Biochemist: What is the target, and where does the binder sit on it?

Structural biologist: It is a bacterial protein containing a pyridoxamine 5'-phosphate oxidase N-terminal domain. The site spans strands, helices and loops, and mixes aromatic side chains with positively charged lysines and arginines.

Biochemist: Here is the target sequence: MSPREFFKLTSFALVLLSVTASDGFAQAAKPKQIHPDSLIEAAREIIGLQKYCALATIDSAGRPRIRTMNPFPPEGDMTIWMATNSRSRKADEIRGNPTVSLYYADHARATGYVNITGKAYLVDDMQEKLNRKREYWKQAFPDWKYLLLIKVIPENIEVVNYRRGLAGEEPTWKAPALEMNTR

The starting design is a helical minibinder of 73 residues: GDAEVDAEIREMVRRGVKEVIQEAMRRGGAEARAEAQDTIRAILIANYDDDPPEEFRPLLDDNDADLVAFLRS

Computed backbone of the complex, before any changes:
Amino acid sequence: MSPREFFKLTSFALVLLSVTASDGFAQAAKPKQIHPDSLIEAAREIIGLQKYCALATIDSAGRPRIRTMNPFPPEGDMTIWMATNSRSRKADEIRGNPTVSLYYADHARATGYVNITGKAYLVDDMQEKLNRKREYWKQAFPDWKYLLLIKVIPENIEVVNYRRGLAGEEPTWKAPALEMNTR
Amino acid sequence: GDAEVDAEIREMVRRGVKEVIQEAMRRGGAEARAEAQDTIRAILIANYDDDPPEEFRPLLDDNDADLVAFLRS
């Protein structure tokens, strides 16, 4: 047996042992199982209680910038749209770095929160604007000259919903979360 | 350039806010004024971040006198 053939056999065995030990340990300490649809429903409940959200963007210096936004309700796939002025600082920040977070919470009550991280896309398309027309856009954006849409595609959704028993638990205290399949 | 665009946006927002106030005055009543305040906030959120131009700031304090004063400016 050559040294290379011995090394291959030893490496294969170590990989198998590592995999089996990992699986056994993980199964012995299983976390609570939460169906993805249940997490989405809990998130939609918290989101639906809020008129506004916070939008966090990353500026050219790498600093987070946060402001209040008036988003549309989440779509069936949890895509979230909102409107902005095309000349705003937030639009420039998204052009430079599409990574964003959305945060929904009732800061006056302990109902829970939703934190969505994902990618933002600027959309200047007439059909998408017509599909999402709001009455106040007539006053906010006459002729829609400076009207720009922001499309947020979620990548991760964290939800705390105390009414539904969803909160961070020992040992990690991580909020229940769903990684979104963008395919 | 940018100063000219900023002035254009400011005039656009001023005109839109005046239209909201005019409609609230035509309807009358506390509900119409509350709806106007909500709409003005939506206009300012959509067009500005956290720091709207000084002329718009009194409109955020939910004071009917500020609505009338703005309409006349």

How do the two meet?

Structural biologist: The structures and binding effects are all predictions from evaluating modelled interfaces, not measurements. On the binder's first helix, Val5, Glu8, Ile9 and Met12 gather around target Tyr146. The second helix runs past target Tyr52, Tyr136 and Phe141, and its Ala46 makes a backbone-to-backbone hydrogen bond with target Asn85. In the following loop, binder Asp49 pairs with target Arg67 and Lys90.

Biochemist: What does p.Ile45Glu, in the second helix, do?

Structural biologist: It is expected to leave affinity about the same, so the starting design stays. Binder Ile45 rests against target Tyr52, Thr68 and Met69, whereas glutamate keeps only Thr68. Meanwhile, binder Tyr48 and Asp49 gain hydrogen bonds to target Lys90 and Arg89, respectively, which may offset the lost hydrophobic contact.

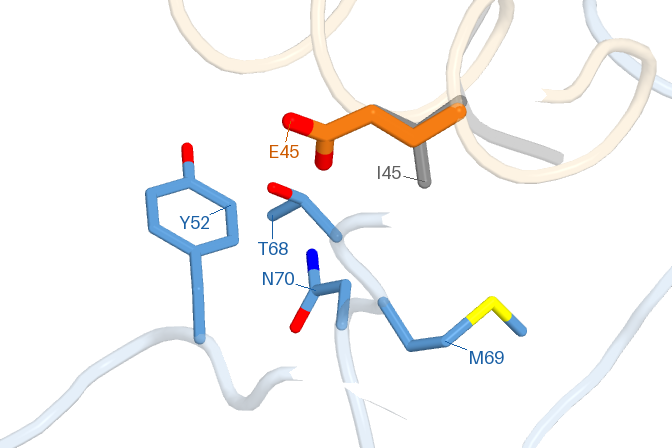
The p.Ile45Glu edit, with the old side chain in gray, the new one in orange, and target Tyr52, Thr68, Met69 and Asn70 in blue. In every panel, a dashed line is a polar contact in that particular model; the text follows the consensus of the predictions, so the two can differ.

Biochemist: And p.Asn47Phe, at the end of that helix?

Structural biologist: That is expected to reduce affinity, and it is dropped. Binder Asn47 hydrogen-bonds to target Asn85 and the backbone of Ala140 while touching Phe141. Phenylalanine lies against target Asn85, Phe141, Tyr146 and Leu147 and bonds to Asn85 through its backbone, but its ring cannot replace the side-chain hydrogen bonds. Binder contacts with target Gln139 and Pro142 also disappear, suggesting that the bulky ring shifts the fit.

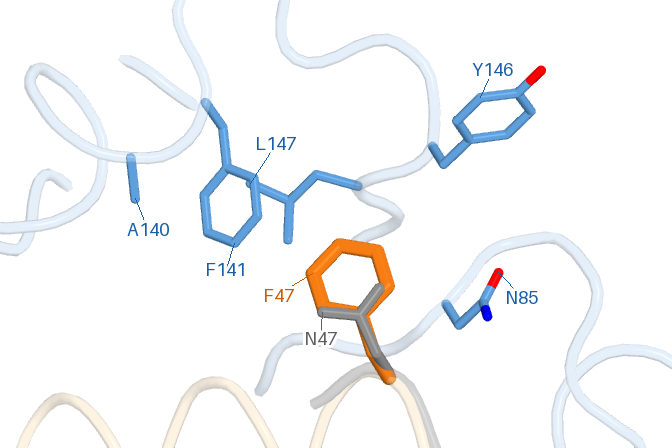
The p.Asn47Phe edit with target Asn85, Ala140, Phe141, Tyr146 and Leu147.

Biochemist: What about editing both helices with p.Glu8Arg/p.Ile45Tyr?

Structural biologist: Predicted affinity hardly moves, and neither edit is kept. Binder Glu8 has a salt bridge to target Lys145 and a hydrogen bond to Tyr146; arginine loses these and puts a positive charge near that lysine. Binder Tyr45 still touches target Tyr52 and Thr68, loses Met69 and adds a backbone hydrogen bond to Lys90. Gains and losses may cancel, but this candidate cannot separate them.

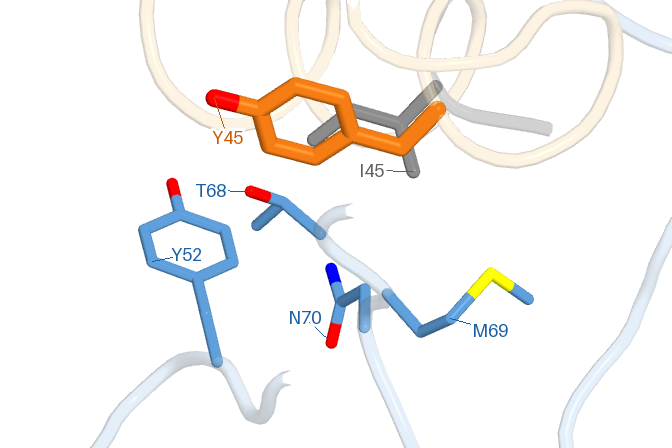
The p.Ile45Tyr edit with target Tyr52, Thr68, Met69 and Asn70.

Biochemist: How does p.Asp38Glu/p.Asn47His, both in the second helix, fare?

Structural biologist: The pair is expected to enhance affinity, and this candidate becomes the best design so far. Binder His47 preserves the hydrogen bonds to target Asn85 and the Ala140 backbone, stays against Phe141 and adds packing with Asn85. Histidine may suit this spot because it offers a ring that can also hydrogen-bond. Binder Asp38 has a salt bridge to target Lys51, while Glu38 only grazes target Tyr52 in this model. The contacts point toward histidine, but neither edit is tested alone.

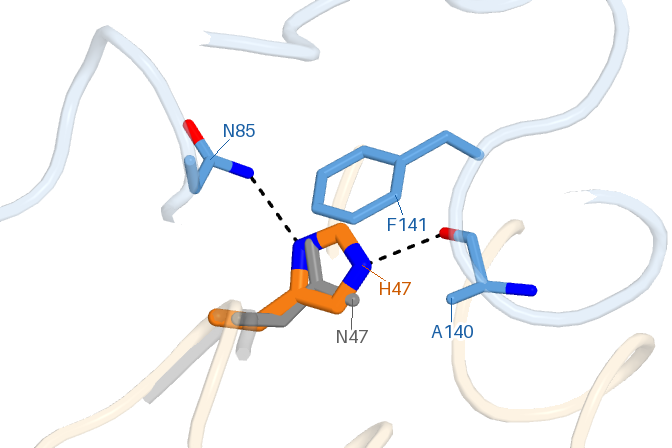
The p.Asn47His edit with target Asn85, Ala140 and Phe141.

Biochemist: On that background, what happens with p.Ala42Leu, in the same helix?

Structural biologist: Leucine is expected to enhance affinity, so it is carried forward too. Binder Ala42 touches only target Tyr136, while leucine reaches Asn70 as well. The larger hydrophobic side chain probably fills space that alanine's methyl group leaves empty.

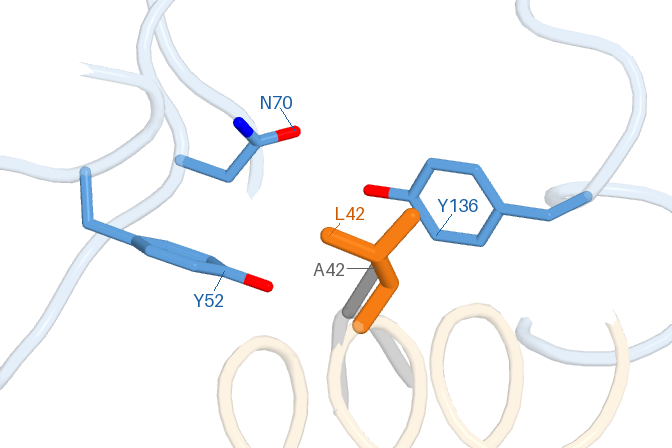
The p.Ala42Leu edit with target Tyr52, Asn70 and Tyr136.

Biochemist: What about p.Tyr48Glu, in the loop after that helix?

Structural biologist: It is expected to reduce affinity greatly, so tyrosine stays. Either residue only brushes target Lys90. Neighboring binder Asp49 loses its packing against target Arg67 and gains hydrogen bonds to the backbones of Arg89 and Lys90. These contacts do not readily explain so large an effect. Perhaps tyrosine supports the loop's shape, or another acid beside binder Asp49 and Asp50 disturbs it.

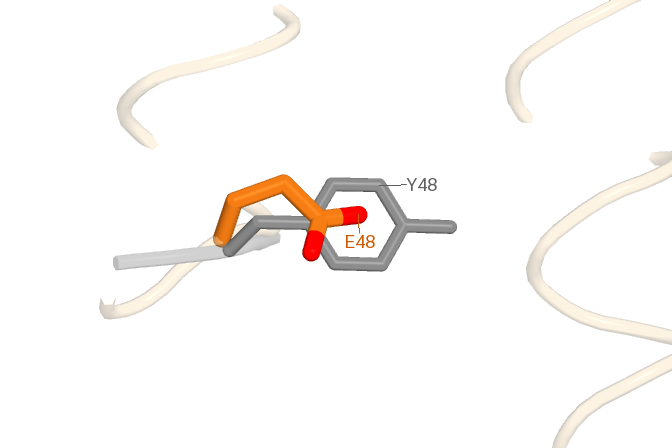
The p.Tyr48Glu edit, with no target residue close enough to draw.

Biochemist: And p.Gly16His/p.Leu42Met, in the first and second helices?

Structural biologist: A large drop in affinity is expected, and both edits are discarded. Beforehand, binder Gly16 lightly touches target Gln139, and binder Leu42 sits against target Asn70 and Tyr136. Afterward, the binder cannot be placed reliably, so its new contacts are unknown. Histidine might crowd a spot where glycine fits, or flexible methionine might fill its space poorly, but neither can be singled out.

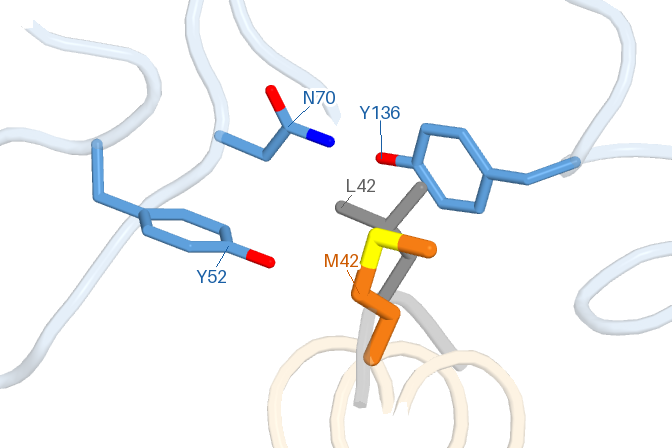
The p.Leu42Met edit with target Tyr52, Asn70 and Tyr136.

Biochemist: What comes of p.Glu8Asn/p.Ile43Thr, in those same helices?

Structural biologist: This candidate is expected to reduce affinity sharply and is set aside. Binder Asn8, shorter and uncharged, loses glutamate's hold on target Lys145 and Tyr146. Binder Ile43 lies against target Gln139 and Ala140, but the smaller, more polar threonine retains only Ala140. The earlier candidate with binder Arg8 also loses the Glu8 contacts at little predicted cost, which casts suspicion on threonine, although both comparisons involve paired edits.

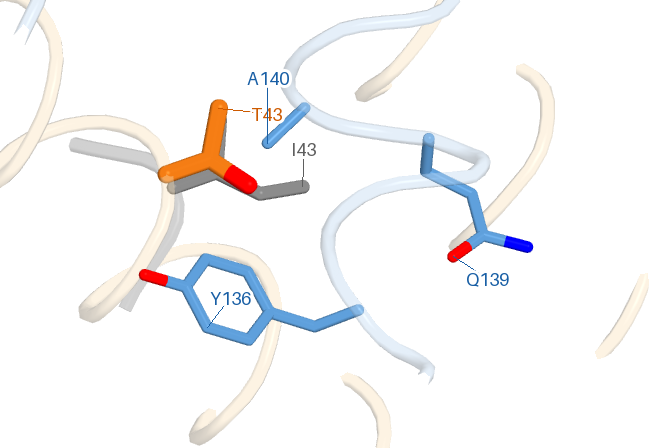
The p.Ile43Thr edit with target Tyr136, Gln139 and Ala140.

Biochemist: How about p.Gln37Arg/p.Asp61Leu, in the second and third helices?

Structural biologist: Expected affinity is essentially unchanged, and the pair is not adopted. Neither position holds a steady contact with the target before or after. Binder Leu42 picks up a contact with target Tyr52, without evident benefit.

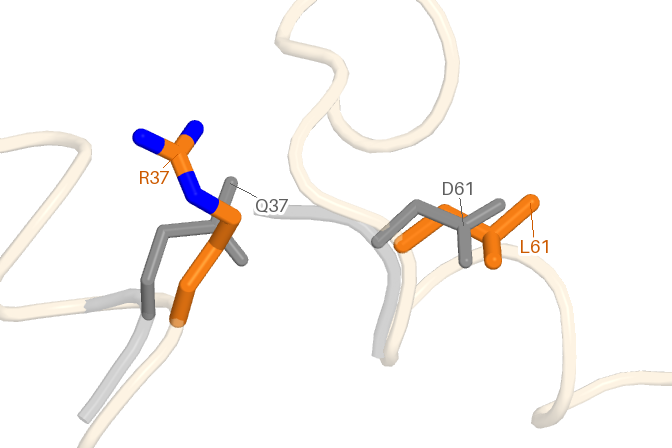
The p.Gln37Arg/p.Asp61Leu edits, with no target residue near enough to show.

Biochemist: And p.Asp61Leu alone?

Structural biologist: It is predicted to be neutral for affinity, so aspartate remains. Neither side chain engages the target. A backbone hydrogen bond appears between binder Tyr48 and target Lys90, but an extra modelled contact need not mean a better design.

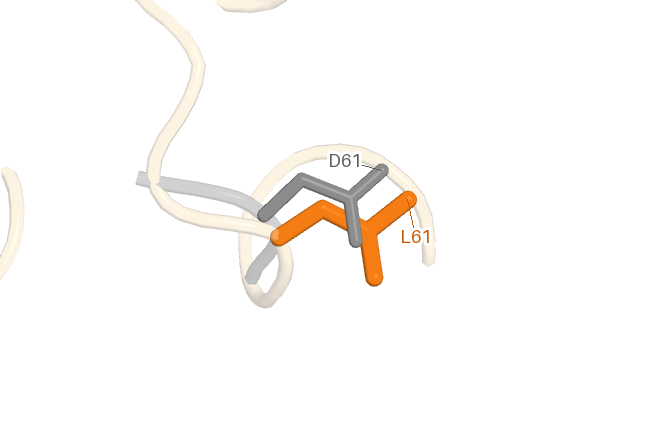
The p.Asp61Leu edit, with no target residue within drawing range.

Biochemist: What does p.Val17Ile do in the first helix?

Structural biologist: No real shift in affinity is expected, and valine stays. Isoleucine adds a carbon, but neither residue has a lasting target contact to make use of it.

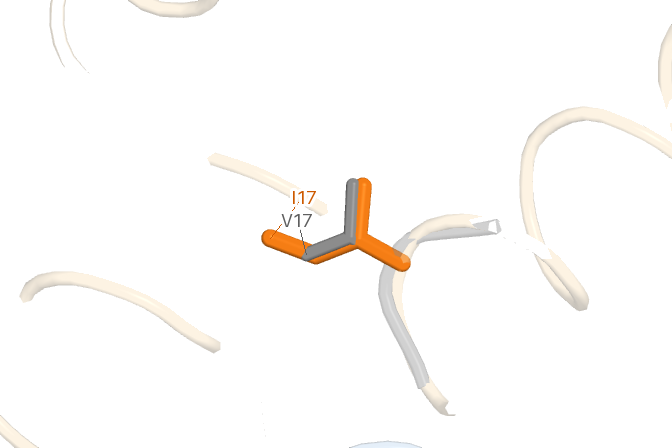
The p.Val17Ile edit, with no target residue close enough to draw.

Biochemist: And p.Asp66Asn, in the fourth helix?

Structural biologist: Predicted affinity matches that of the best design so far, which is retained. The edit removes a negative charge where neither residue steadily meets the target.

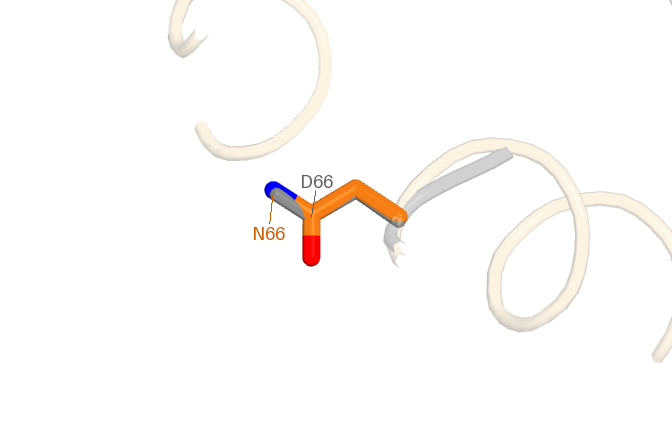
The p.Asp66Asn edit, with no target residue near enough to show.

Biochemist: Back in the first helix, what about p.Met25Leu?

Structural biologist: Affinity is expected to hold level, and methionine is kept. One hydrophobic side chain replaces another, both without consistent target contact.

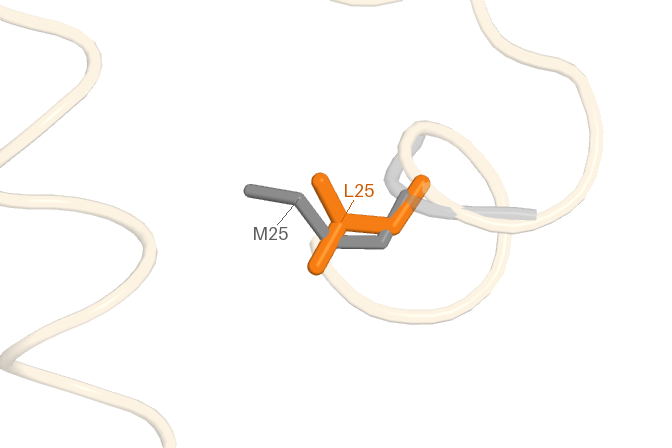
The p.Met25Leu edit, with no target residue within drawing range.

Biochemist: What does p.Gln37Arg do by itself?

Structural biologist: It makes little difference to predicted affinity and is left out. Although this position is on the second helix, neither glutamine nor the longer, charged arginine finds a stable partner on the target.

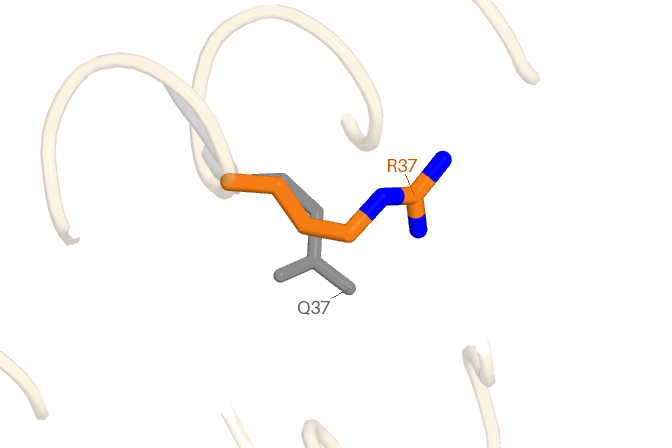
The p.Gln37Arg edit, with no target residue close enough to draw.

Biochemist: How does p.Leu42Ile compare?

Structural biologist: The expected affinity is similar, so leucine stays. Isoleucine touches the same target residues, Asn70 and Tyr136, suggesting that either branched shape fits. Binder Ile43 loses target Gln139, and binder Asp49 loses the salt bridge to target Arg89 that it has in the best design so far, so neither contact seems indispensable.

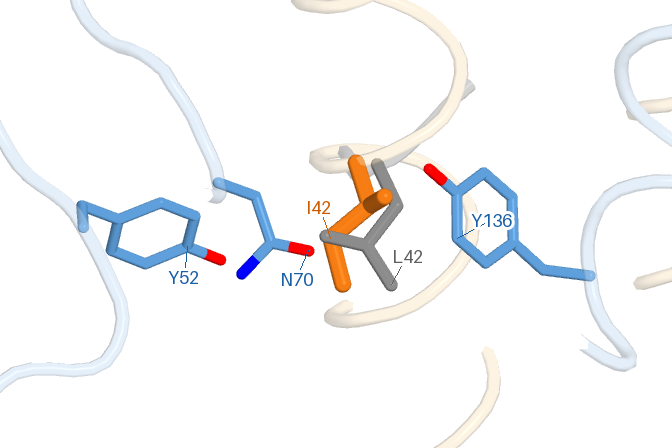
The p.Leu42Ile edit with target Tyr52, Asn70 and Tyr136.

Biochemist: What about p.Arg33Tyr/p.Asp61Leu, in the second and third helices?

Structural biologist: Together they are expected to leave affinity where it is, and neither is carried forward. Both replace charged side chains with more hydrophobic ones, but old and new alike lack steady target contacts.

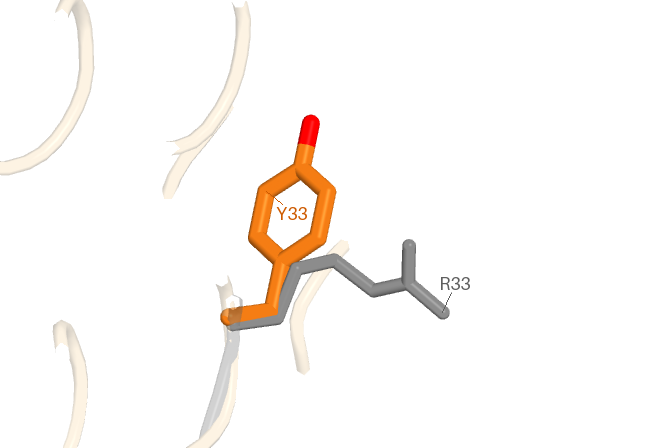
The p.Arg33Tyr edit, with no target residue near enough to show.

Biochemist: And p.Arg33Tyr/p.Gln37Arg?

Structural biologist: No appreciable change in affinity is predicted, so the best design so far stands. The pair effectively moves a positive charge one turn along the second helix, without engaging the target at either position.

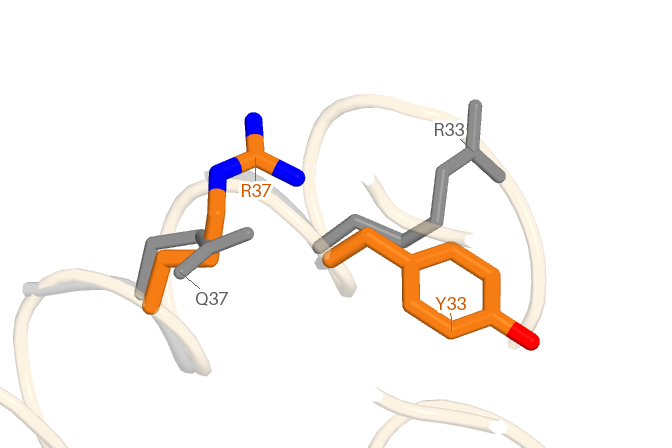
The p.Arg33Tyr/p.Gln37Arg edits, with no target residue within drawing range.

Biochemist: What happens with p.Glu38Ile, also in the second helix?

Structural biologist: It is expected to keep affinity roughly constant, and glutamate stays. In the best design so far, binder Glu38 forms a salt bridge with target Lys51 and a hydrogen bond with Tyr52, while isoleucine merely skims Lys51. Those polar contacts may contribute little overall, perhaps because water competes for them.

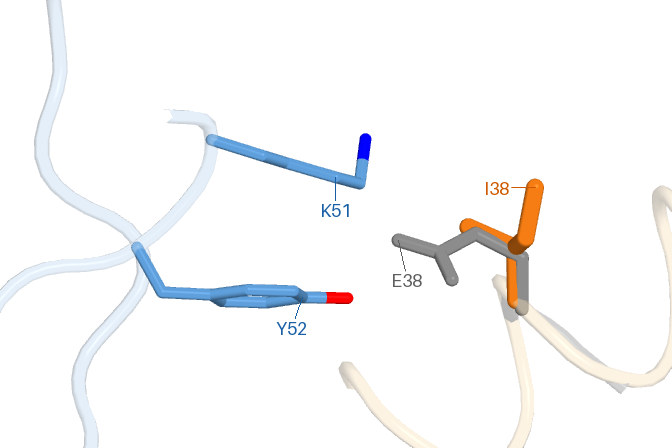
The p.Glu38Ile edit with target Lys51 and Tyr52.

Biochemist: Which design comes out best overall?

Structural biologist: The one carrying p.Asp38Glu/p.Ala42Leu/p.Asn47His. That combination is expected to enhance affinity greatly over the start, and its interface is modelled with confidence.

Its sequence is: GDAEVDAEIREMVRRGVKEVIQEAMRRGGAEARAEAQETIRLILIAHYDDDPPEEFRPLLDDNDADLVAFLRS

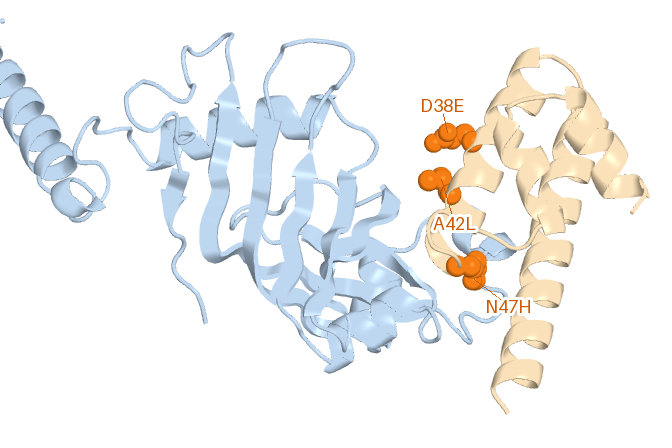
The whole final complex, with the target in pale blue, the binder in pale orange and the side chains that differ from the start as orange spheres.

Biochemist: So what does this target want from a binder?

Structural biologist: The predictions favor an interface carried by two helices and a loop. On the binder's second helix, they favor leucine or isoleucine at position 42, against target Asn70 and Tyr136, and a hydrogen-bonding side chain at 47, facing target Asn85 and Ala140. Histidine fills that role in the best design, though its benefit is seen only alongside binder Glu38. Binder Ile43, Ile45 and Ala46 supply nonpolar contact, while positions 38 and 45 tolerate quite different chemistry.

On the first helix, binder Val5, Ile9 and Met12 give target Tyr146 a hydrophobic surface, and binder Glu8 pairs with target Lys145. In the loop, the binder's acidic Asp49 meets target Arg67, Arg89 and Lys90.

The predictions argue against phenylalanine at binder position 47, against glutamate at 48 despite the nearby positive charges, and against the pairs p.Gly16His/p.Leu42Met and p.Glu8Asn/p.Ile43Thr. Edits at positions without steady target contact leave expected affinity much the same, so the favored approach is to fill space at the interface while preserving the hydrogen bonds around target Asn85.